# Redesigning an Antibody Fv Against an ArsR Family Regulator

The target is an ArsR family transcriptional regulator from Halobacteriales, possibly a single domain of the full protein. Proteins of this family typically bind DNA and switch genes on or off. The binder is an antibody Fv, a heavy and a light variable domain paired together. Structures and outcomes alike are computed here, with a model judging each interface; nothing has been measured in a laboratory.

Target sequence: MVELDDVHEQILDLLHDGRATQAMMSDELNYSSQHIYTNMKVLLAADYVEKVHETSALYELKHDPRTSDSND

Starting design: VH: QVQLQQSGPELVRPGVSVKISCKGSGYTSNFFYLHWVKQSHAKSLEWIGVFHLGNGKTNYNQKFKGRATMTVDKSSSTAYMELARLTSEDSAIYYCARVRILYSRGKYEYYWGQGTSVTVSS VL: DIVLTQSPASLAVSLGQRATISCRASESVKKRRYSYMNWFQQKPGQPPKLLISAASNLASGVPARFIGSGSGTDFSLNIHPVEEDDTAMYFCQQSLKYPWTFGGGTKLEIK

Computed backbone of the complex, before any changes:
Amino acid sequence: MVELDDVHEQILDLLHDGRATQAMMSDELNYSSQHIYTNMKVLLAADYVEKVHETSALYELKHDPRTSDSND
Amino acid sequence: QVQLQQSGPELVRPGVSVKISCKGSGYTSNFFYLHWVKQSHAKSLEWIGVFHLGNGKTNYNQKFKGRATMTVDKSSSTAYMELARLTSEDSAIYYCARVRILYSRGKYEYYWGQGTSVTVSS
Amino acid sequence: DIVLTQSPASLAVSLGQRATISCRASESVKKRRYSYMNWFQQKPGQPPKLLISAASNLASGVPARFIGSGSGTDFSLNIHPVEEDDTAMYFCQQSLKYPWTFGGGTKLEIK
């Protein structure tokens, strides 16, 4: 089971409202680009987020482990 | 502040359908979850379902599945809930509510419509 | 479905005293950091108004005399000191699982 830090939860909260780039996450959440990049790897590997397309810089919510709506 | 304007009161006979509208003003990107709630008999509250305004996904209370249909007209920023085959048990006030959840902080924000009264009489 | 049992169904409290409303869930509404129990106030002719989210988080613009507590299955809303404007219906509501469910309500009157 993946342990979620504050940055992971903030990214997931942001993606509930729609697609975002890592730059948008960095700006909106006030984290460095490297911090976002590192922590997005965790969310991508857990299959909680995904790219809109294989080559896109745009990400969207796939599954939120914090909610029953995502588990249904 | 975000405001939800619902359609006016409905007086209908049993067996027909009613379609309630819920129009948003001050529409924001961070309130994508639209819920519908029934309040019958003074104070009894029942959740009908939720519609995600961005991707159109729905979840219905099983009690209303097959009778309730939630839709959205994006061009007018108006959501609809249609309830079919009405009986006297469906006489109630129906609310729409837009909900934002910040799970990182355990914080919820609700913006409710004013309610739509439906009276089913023979 | 998670059944929420509120008590009492009604209470009358003297101005300035404490009102306590209880809500018990038929199964835990806790997941990870939070218990997903919310409290609403409803005055006649108005939609519900959020007071408390996630058991104890005070909603924006709500006075600090509203205090939510509890975890898992047992929750309470405390109002102290009670003021005239607090005459209303109060509902608990769980948001962990669909269908979202509500308690039966508690009518609070000020003597």
């Amino acid at each position: 089971m993946v342990e979620l830090d504050d940055v992971h939860e903030q990214i997931l909260d942001l993606l509930h409202d729609g697609r975002a780039t890592q730059a948008m996450m960095s700006d909106e959440l006030n984290y460095s680009s490297q911090h976002i990049y590192t922590n997005m790897k965790v969310l991508l590997a857990a299959d909680y987020v995904e790219k809109v397309h294989e080559t896109s810089a745009l990400y969207e919510l796939k599954h939120d482990p914090r909610t029953s709506d995502s588990n249904d | 502040q975000v405001q939800l304007q619902q359609s006016g009161p409905e007086l209908v006979r049993p067996g027909v359908s009613v379609k309630i509208s819920c129009k948003g003003s001050g529409y924001t990107s961070n309130f994508f979850y639209l819920h519908w709630v029934k309040q019958s008999h003074a104070k009894s509250l029942e959740w009908i379902g939720v519609f995600h305004l961005g991707n159109g996904k729905t979840n219905y209370n099983q009690k209303f599945k097959g009778r309730a249909t939630m839709t959205v007209d994006k061009s007018s920023s108006t959501a609809y809930m249609e309830l079919a085959r009405l009986t006297s048990e469906d006489s109630a006030i129906y609310y729409c509510a837009r909900v934002r959840i910040l799970y990182s902080r355990g914080k919820y924000e609700y913006y409710w419509g004013q309610g739509t009264s439906v009276t089913v009489s023979s | 479905d998670i059944v929420l049992t509120q008590s009492p169904a009604s209470l009358a409290v003297s101005l300035g005293q404490r009102a306590t409303i209880s809500c018990r869930a038929s199964e835990s509404v806790k997941k990870r950091r939070y218990s997903y129990m919310n409290w609403f106030q409803q005055k006649p002719g108005q939609p519900p108004k959020l007071l408390i989210s996630a058991a104890s988080n005070l909603a924006s613009g709500v006075p600090a005399r509203f205090i939510g507590s509890g975890s898992g299955t047992d929750f309470s809303l405390n109002i102290h000191p009670v003021e005239e404007d607090d005459t209303a219906m109060y509902f608990c509501q769980q948001s962990l699982k669909y269908p979202w469910t509500f308690g039966g309500g508690t009518k609070l009157e000020i003597k």

Binder residues carry the prefix H: or L: for their chain, and target residues are called target residues. Numbering runs sequentially along each chain, so it does not follow the usual antibody schemes.

The starting design sits over a strongly acidic surface. One part is helical, with target D6, E9, Q10, D13, H16 and D17. The other is made of loops: the target's first few residues and the stretch from D64 to D72.

The heavy chain covers the helical side. In CDR-H1, H:N30 and H:F32 pack against target D17, while H:Y33 packs on target H16 and hydrogen-bonds to it. In CDR-H3, H:L102 lies against target D13. H:Y103 hydrogen-bonds to target D13 through its backbone, and its ring packs on target H16, R66 and T67. H:S104 hydrogen-bonds to target D13 through both backbone and side chain, and packs on target E9.

The light chain reaches the loops and the near end of the helices. In CDR-L1, the side chain of L:K31 hydrogen-bonds to the backbone of target P65, L:R32 packs on target L4, and L:R33 forms salt bridges with target D6 and E9. In CDR-L3, L:L96 makes a backbone hydrogen bond to target S68, and L:Y98 packs on target D69.

This starting design is the first reference. Each design below changes the current reference, and a mutation is carried forward only when its design replaces that reference.

## 1. Design L:Y36L

The mutation replaces a tyrosine in CDR-L1 with leucine. L:Y36 has no lasting contact with the target, although target R66 is nearby. Leucine is smaller, and it lacks both the aromatic ring and the hydroxyl.

The result is a predicted loss, and the starting design remains the reference. The computed complex is too uncertain to assign contacts to L:L36. Since the tyrosine made no steady contact either, the contacts do not explain the loss.

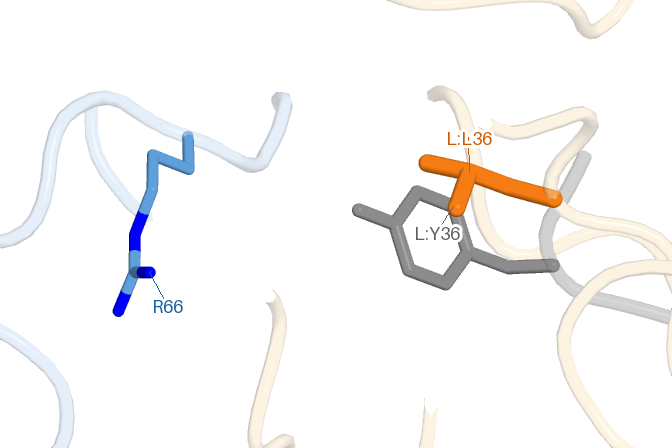
Close-up of mutation L:Y36L near target R66, with the old side chain in gray, the new one in orange and the target residue in blue. Each close-up shows one of several predicted models, with close polar atoms joined by dashes; some don't hold up in repeat predictions, and the text doesn't count them.

## 2. Design H:L102I

H:L102 sits in CDR-H3 and packs on target D13. Isoleucine has the same number of carbons and is just as greasy, but it branches closer to the backbone.

This design shows a predicted gain and becomes the reference. H:I102 itself touches target D13 only lightly, less than the leucine did, while H:F32 now also packs on target H16. The gain may therefore come from a small resettling of the heavy chain rather than from a better grip at position 102, but the contacts do not settle the matter.

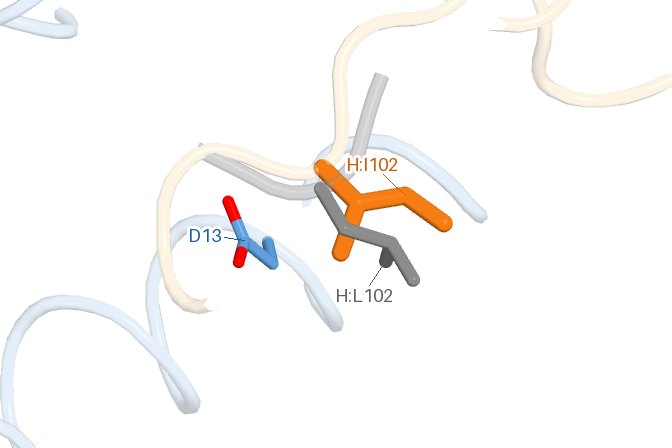
Close-up of mutation H:L102I beside target D13.

## 3. Design H:Y103Q/L:R32M/L:R33N

Three contact residues change at once. H:Y103 hydrogen-bonds to target D13 through its backbone and packs on target R66 and T67. L:R32 packs on target L4, hydrogen-bonds to that residue's backbone and forms a salt bridge with target E9. L:R33 forms salt bridges with target D6 and E9. The replacements are a polar glutamine, an uncharged methionine and an uncharged asparagine.

There is a large predicted loss, and H:L102I stays the reference. No trustworthy arrangement emerges for any of the three new residues. Removing two positive charges that face target acids is a likely contributor, but the ring of H:Y103 vanishes in the same step, so the design cannot divide the blame.

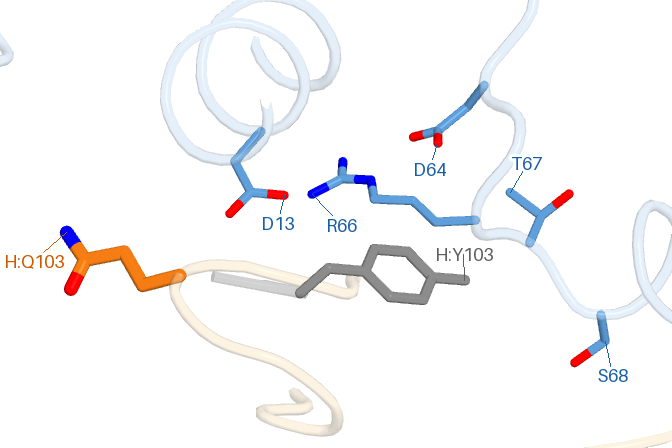
Close-up of mutation H:Y103Q, laid onto the earlier design's pose, with target D13, D64, R66, T67 and S68.

## 4. Design H:Y103R

Here H:Y103 changes alone. The tyrosine has the contacts just described: a backbone hydrogen bond to target D13, and packing on target R66 and T67. Arginine is long and positively charged, which might seem suited to such an acidic target.

The predicted loss is large, and the reference does not change. The model no longer places the complex with confidence. A plausible reason is that arginine gives up the aromatic ring and brings a positive charge close to target R66, which is positive too.

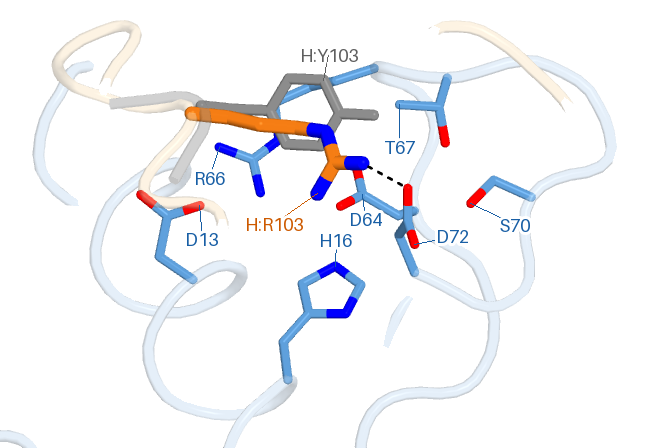
Close-up of mutation H:Y103R with target D13, H16, D64, R66, T67, S70 and D72.

## 5. Design L:Y36R

This design returns to L:Y36, which still has no steady contact with the target. Arginine is longer than tyrosine, and its charged end can form several hydrogen bonds.

A large predicted gain follows, and L:Y36R is carried forward in the new reference. The side chain of L:R36 hydrogen-bonds to the backbone of target R66. Its neighbor L:K31 now packs on target R66 and adds hydrogen bonds to the backbone of target T67 and S70. The salt bridge between L:R32 and target E9 is lost. The likely reason for the gain is reach: a long, polar side chain can bond to a loop that the tyrosine left alone.

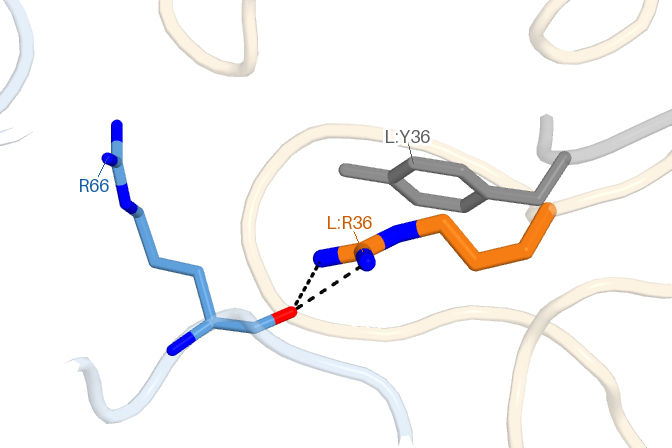
Close-up of mutation L:Y36R with target R66.

## 6. Design H:G54L

H:G54 is in CDR-H2 and makes no steady contact with the target. Leucine gives this bare position a greasy side chain.

The design shows no predicted change, and the reference stays as it is. H:L54 finds no steady contact either, which fits the flat result.

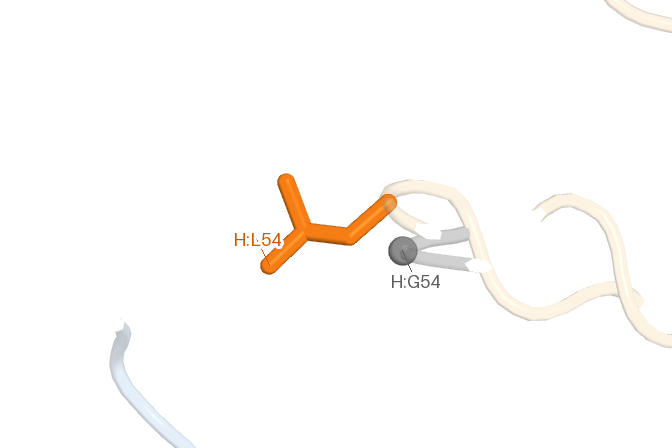
Close-up of mutation H:G54L, where no target residue is close enough to be drawn.

## 7. Design H:L53P/H:I102L/H:K107Y

H:L53 in CDR-H2 and H:K107 in CDR-H3 have no steady target contacts, and H:I102 only grazes target D13. Proline restricts the backbone, leucine restores the starting residue at 102, and tyrosine trades a positive charge for an aromatic ring.

Together they bring a large predicted loss, so the reference holds. The model gives no dependable placement for the altered residues. Proline's stiffness could disturb the CDR-H2 loop, but with three mutations made together this remains a guess.

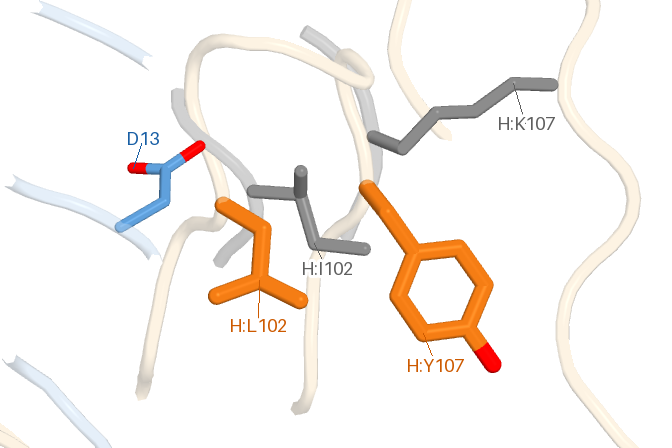
Close-up of mutations H:I102L and H:K107Y with target D13.

## 8. Design H:H52Y

H:H52, also in CDR-H2, makes no steady contact with the target. Tyrosine is larger and aromatic, with a hydroxyl at its tip.

The prediction is level with the reference, which is kept. H:Y52 gains no steady contact, so the extra size appears to add nothing at the interface.

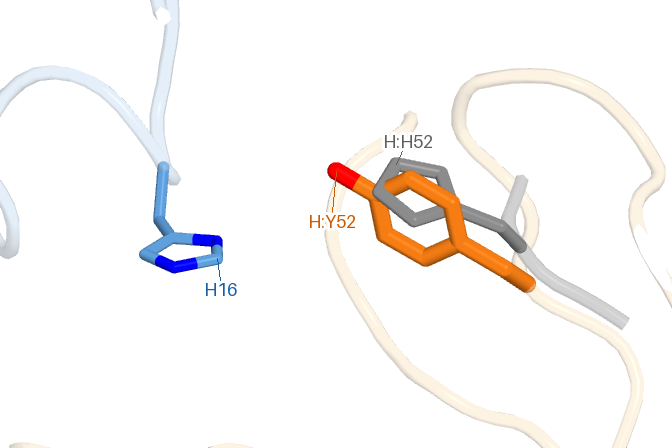
Close-up of mutation H:H52Y near target H16.

## 9. Design H:I102W/L:K31F/L:Y98K

H:I102 touches target D13 lightly. L:K31 packs on target R66, and its side chain hydrogen-bonds to the backbone of target P65, T67 and S70. L:Y98 packs on target S68 and D69. The new residues are a bulky tryptophan, a phenylalanine that cannot form the lysine's hydrogen bonds, and a lysine in place of an aromatic ring.

The outcome is a large predicted loss, and the reference survives. The whole pose shifts. H:W102 packs on target D13, H:Y33 on target H16 and H:R100 on target D17, but L:F31 keeps only its packing on target R66, and L:K98 only its packing on target D69. L:R32 loses contacts with target M1, V2 and P65. The loss of the hydrogen bonds from L:K31 probably matters, though its share cannot be separated from the other two changes.

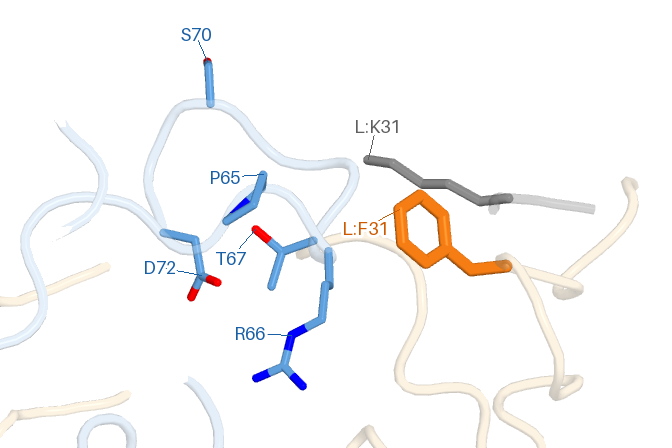
Close-up of mutation L:K31F with target P65, R66, T67, S70 and D72.

## 10. Design L:R32Q

In the reference, L:R32 packs on target M1, L4 and P65, and its side chain hydrogen-bonds to the backbone of target V2. Glutamine stays polar but is shorter and uncharged.

This is a predicted loss, and the arginine is retained. L:Q32 packs only on target M1, and L:K31 loses its hydrogen bond to the backbone of target T67. The shorter side chain probably cannot span the same set of contacts.

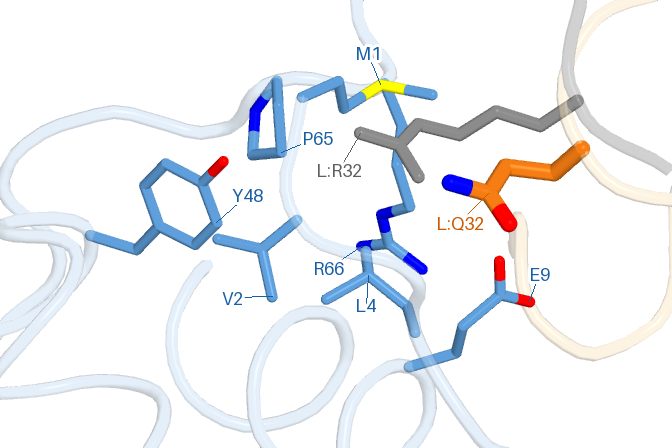
Close-up of mutation L:R32Q with target M1, V2, L4, E9, Y48, P65 and R66.

## 11. Design H:F31K

H:F31 is in CDR-H1 and has no steady contact with the target. Lysine replaces its greasy ring with a flexible, positively charged chain, in a region close to target D17.

Despite that acidic neighbor, the predicted loss is large, and the reference stands. The computed complex becomes unreliable. As the phenylalanine had no steady contact to lose, the contacts leave this result unexplained.

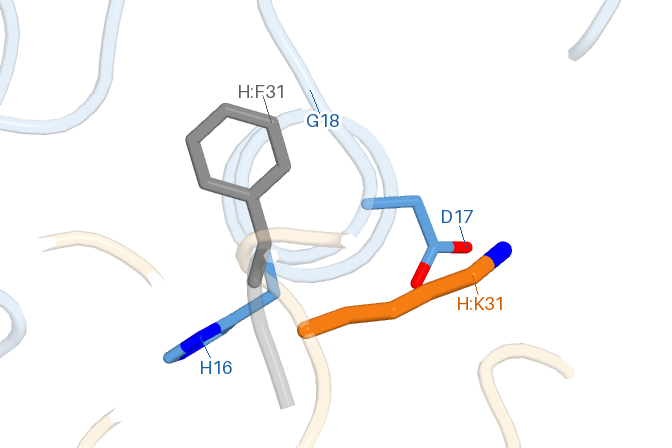
Close-up of mutation H:F31K, laid onto the earlier design's pose, with target H16, D17 and G18.

## 12. Design L:Y98K

The lysine at position 98 is now tried alone. L:Y98 packs on target S68 and D69, and lysine would put a positive charge next to that aspartate.

Again there is a large predicted loss, with no change of reference. L:K98 has no reliably modeled position. The aromatic surface of the tyrosine seems to be worth more here than a charge that could attract target D69.

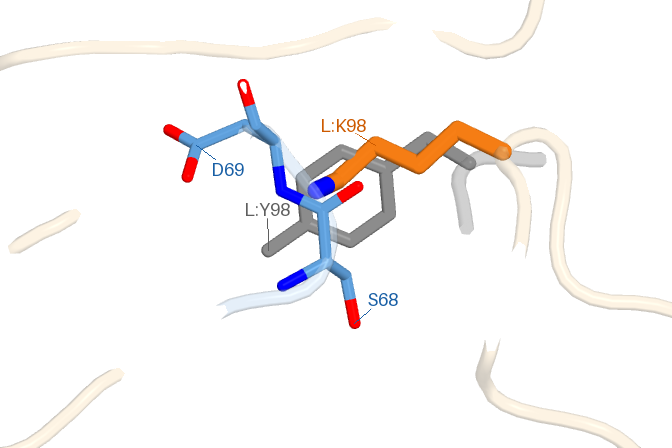
Close-up of mutation L:Y98K, laid onto the earlier design's pose, with target S68 and D69.

## 13. Design H:F32H/H:G54L/L:L96V

H:F32 lightly touches target D17, H:G54 touches nothing steadily, and L:L96 has slight contact with target T67 and S68. Histidine is more polar than phenylalanine, leucine fills the bare glycine position, and valine is a trimmed version of leucine.

The combination yields a predicted gain, and all three mutations enter the reference. Their own contacts stay modest: H:H32 has none that is steady, H:L54 lightly touches target H16, and L:V96 lightly touches target S68. Elsewhere, H:Y33 and H:Y103 now pack on target H16, and L:R32 packs on target R66, while L:K31 loses its hydrogen bond to the backbone of target P65. The added packing around target H16 may account for the gain. H:G54L alone changed nothing in the earlier reference, but which mutation matters here remains open.

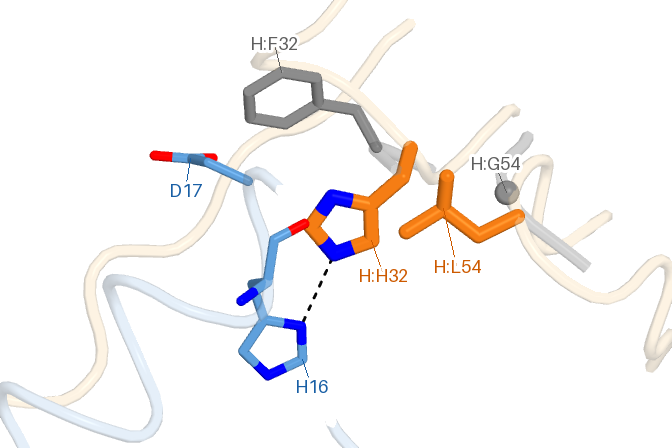
Close-up of mutations H:F32H and H:G54L with target H16 and D17.

## 14. Design L:Y98P

L:Y98 still packs on target S68 and D69. Proline is small and rigid, and it has no aromatic ring.

A large predicted loss results, leaving the reference in place. No confident contacts can be read for L:P98. As with lysine, the missing ring is the likeliest cause.

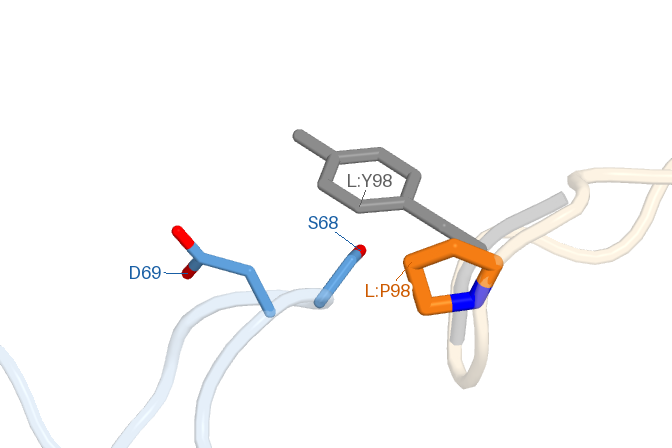
Close-up of mutation L:Y98P, laid onto the earlier design's pose, with target S68 and D69.

## 15. Design H:H32L/H:Y103L/L:Y98R

H:H32 has no steady contact. H:Y103 hydrogen-bonds to target D13 through its backbone and packs on target H16, R66 and T67, and L:Y98 packs on target S68 and D69. Two tyrosines thus give way to leucine and arginine, and a histidine gives way to leucine.

The predicted loss is large, and the reference is unchanged. The model cannot place the new residues with any certainty. Losing two aromatic rings that both touch the target is a reasonable explanation, although the design does not test them separately.

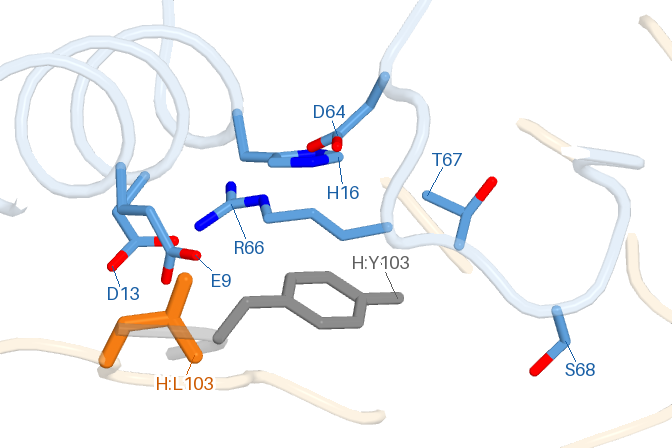
Close-up of mutation H:Y103L, laid onto the earlier design's pose, with target E9, D13, H16, D64, R66, T67 and S68.

## 16. Design H:L34M

H:L34 belongs to CDR-H1 and makes no steady contact with the target. Methionine is also greasy and of similar size, but more flexible.

Even so, a large predicted loss appears, and the leucine is kept. The complex is no longer modeled with confidence. Nothing in the contacts explains why so mild a change should cost so much.

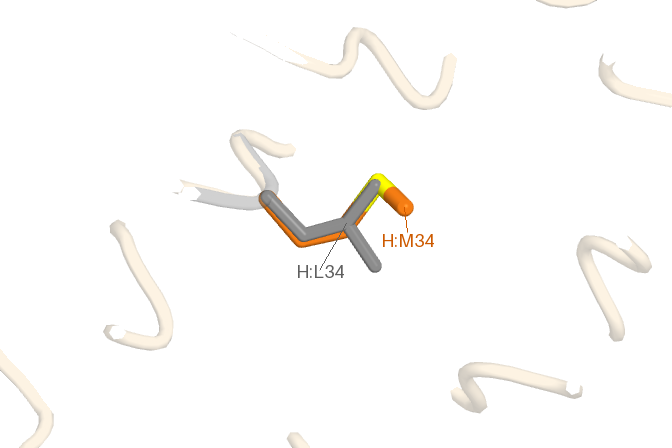
Close-up of mutation H:L34M, laid onto the earlier design's pose, where no target residue is close enough to be drawn.

## 17. Design H:Y103N

H:Y103 keeps its backbone hydrogen bond to target D13 and its packing on target H16, R66 and T67. Asparagine is polar, much smaller and not aromatic.

The change brings a large predicted loss, and the reference remains. H:N103 has no dependable position in the model. Asparagine is probably too small to replace the tyrosine's packing.

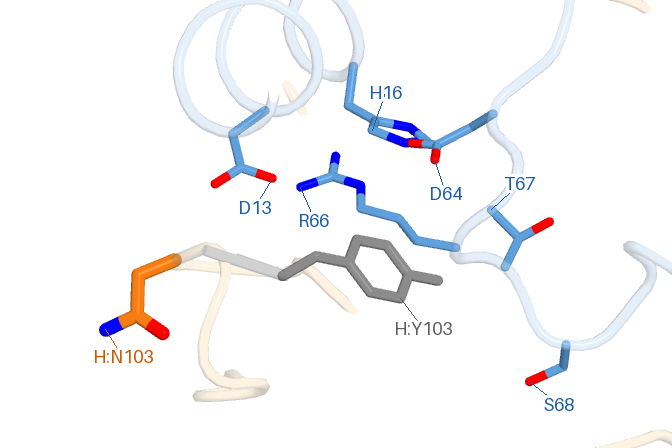
Close-up of mutation H:Y103N, laid onto the earlier design's pose, with target D13, H16, D64, R66, T67 and S68.

## The final design

The best design overall is the reference set by design 13. It carries H:F32H, H:G54L, H:L102I, L:Y36R and L:L96V, and shows a large predicted gain over the starting design.

Final design: VH: QVQLQQSGPELVRPGVSVKISCKGSGYTSNFHYLHWVKQSHAKSLEWIGVFHLLNGKTNYNQKFKGRATMTVDKSSSTAYMELARLTSEDSAIYYCARVRIIYSRGKYEYYWGQGTSVTVSS VL: DIVLTQSPASLAVSLGQRATISCRASESVKKRRYSRMNWFQQKPGQPPKLLISAASNLASGVPARFIGSGSGTDFSLNIHPVEEDDTAMYFCQQSVKYPWTFGGGTKLEIK

In its computed complex, H:K57 and H:R100 form salt bridges with target D69 and D17. L:R33 keeps its salt bridges with target D6 and E9, and H:S104 its hydrogen bonds to target D13. Target S68 receives a backbone hydrogen bond from L:S95 and a hydrogen bond from L:W100.

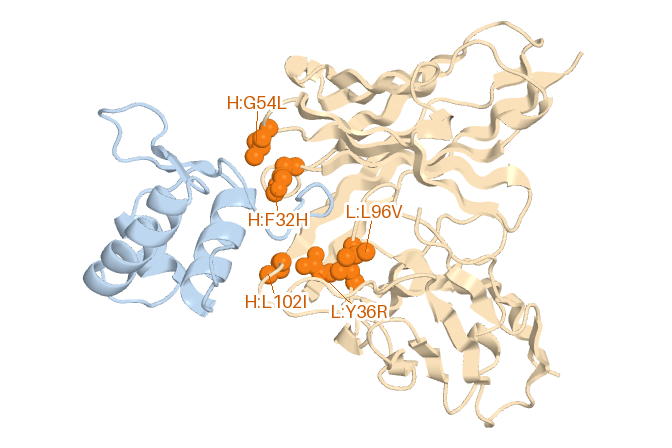
The whole final complex, with the target in pale blue, the binder in pale orange and the side chains that differ from the start shown as orange spheres.

## What this target wants from a binder

The predictions favor tyrosine at H:103 and L:98. At H:103, arginine and asparagine each bring a large loss alone, and glutamine and leucine do so in combinations. At L:98, lysine and proline fail alone, and arginine fails in a combination. Positive charge does not replace the ring at either position, even on this acidic surface. Other aromatic residues were not tried.

Long, positively charged side chains are favored in CDR-L1. Arginine at L:36 is the clearest case, because it brings a large gain alone where leucine brings a loss. Arginine at L:32 is preferred to glutamine. The contacts also support keeping L:R33 and L:K31, but those two were changed only alongside other residues, so their individual worth is less certain.

At H:102, isoleucine is favored over leucine in the starting design. Tryptophan there was tested only in a combination that lost. H:F31 and H:L34 are best left alone: neither makes steady contact, yet the single mutation tried at each is predicted to be costly. H:52 and H:54 are more forgiving, since tyrosine and leucine there, each tried alone, change nothing. H:F32H, H:G54L and L:L96V are best treated as a set, because their gain was seen only together.

The overall advice is to put positive charge where it can reach target acids or loop backbone, to keep the tyrosines that pack on the target, and to avoid assuming that a residue without contacts is free to change.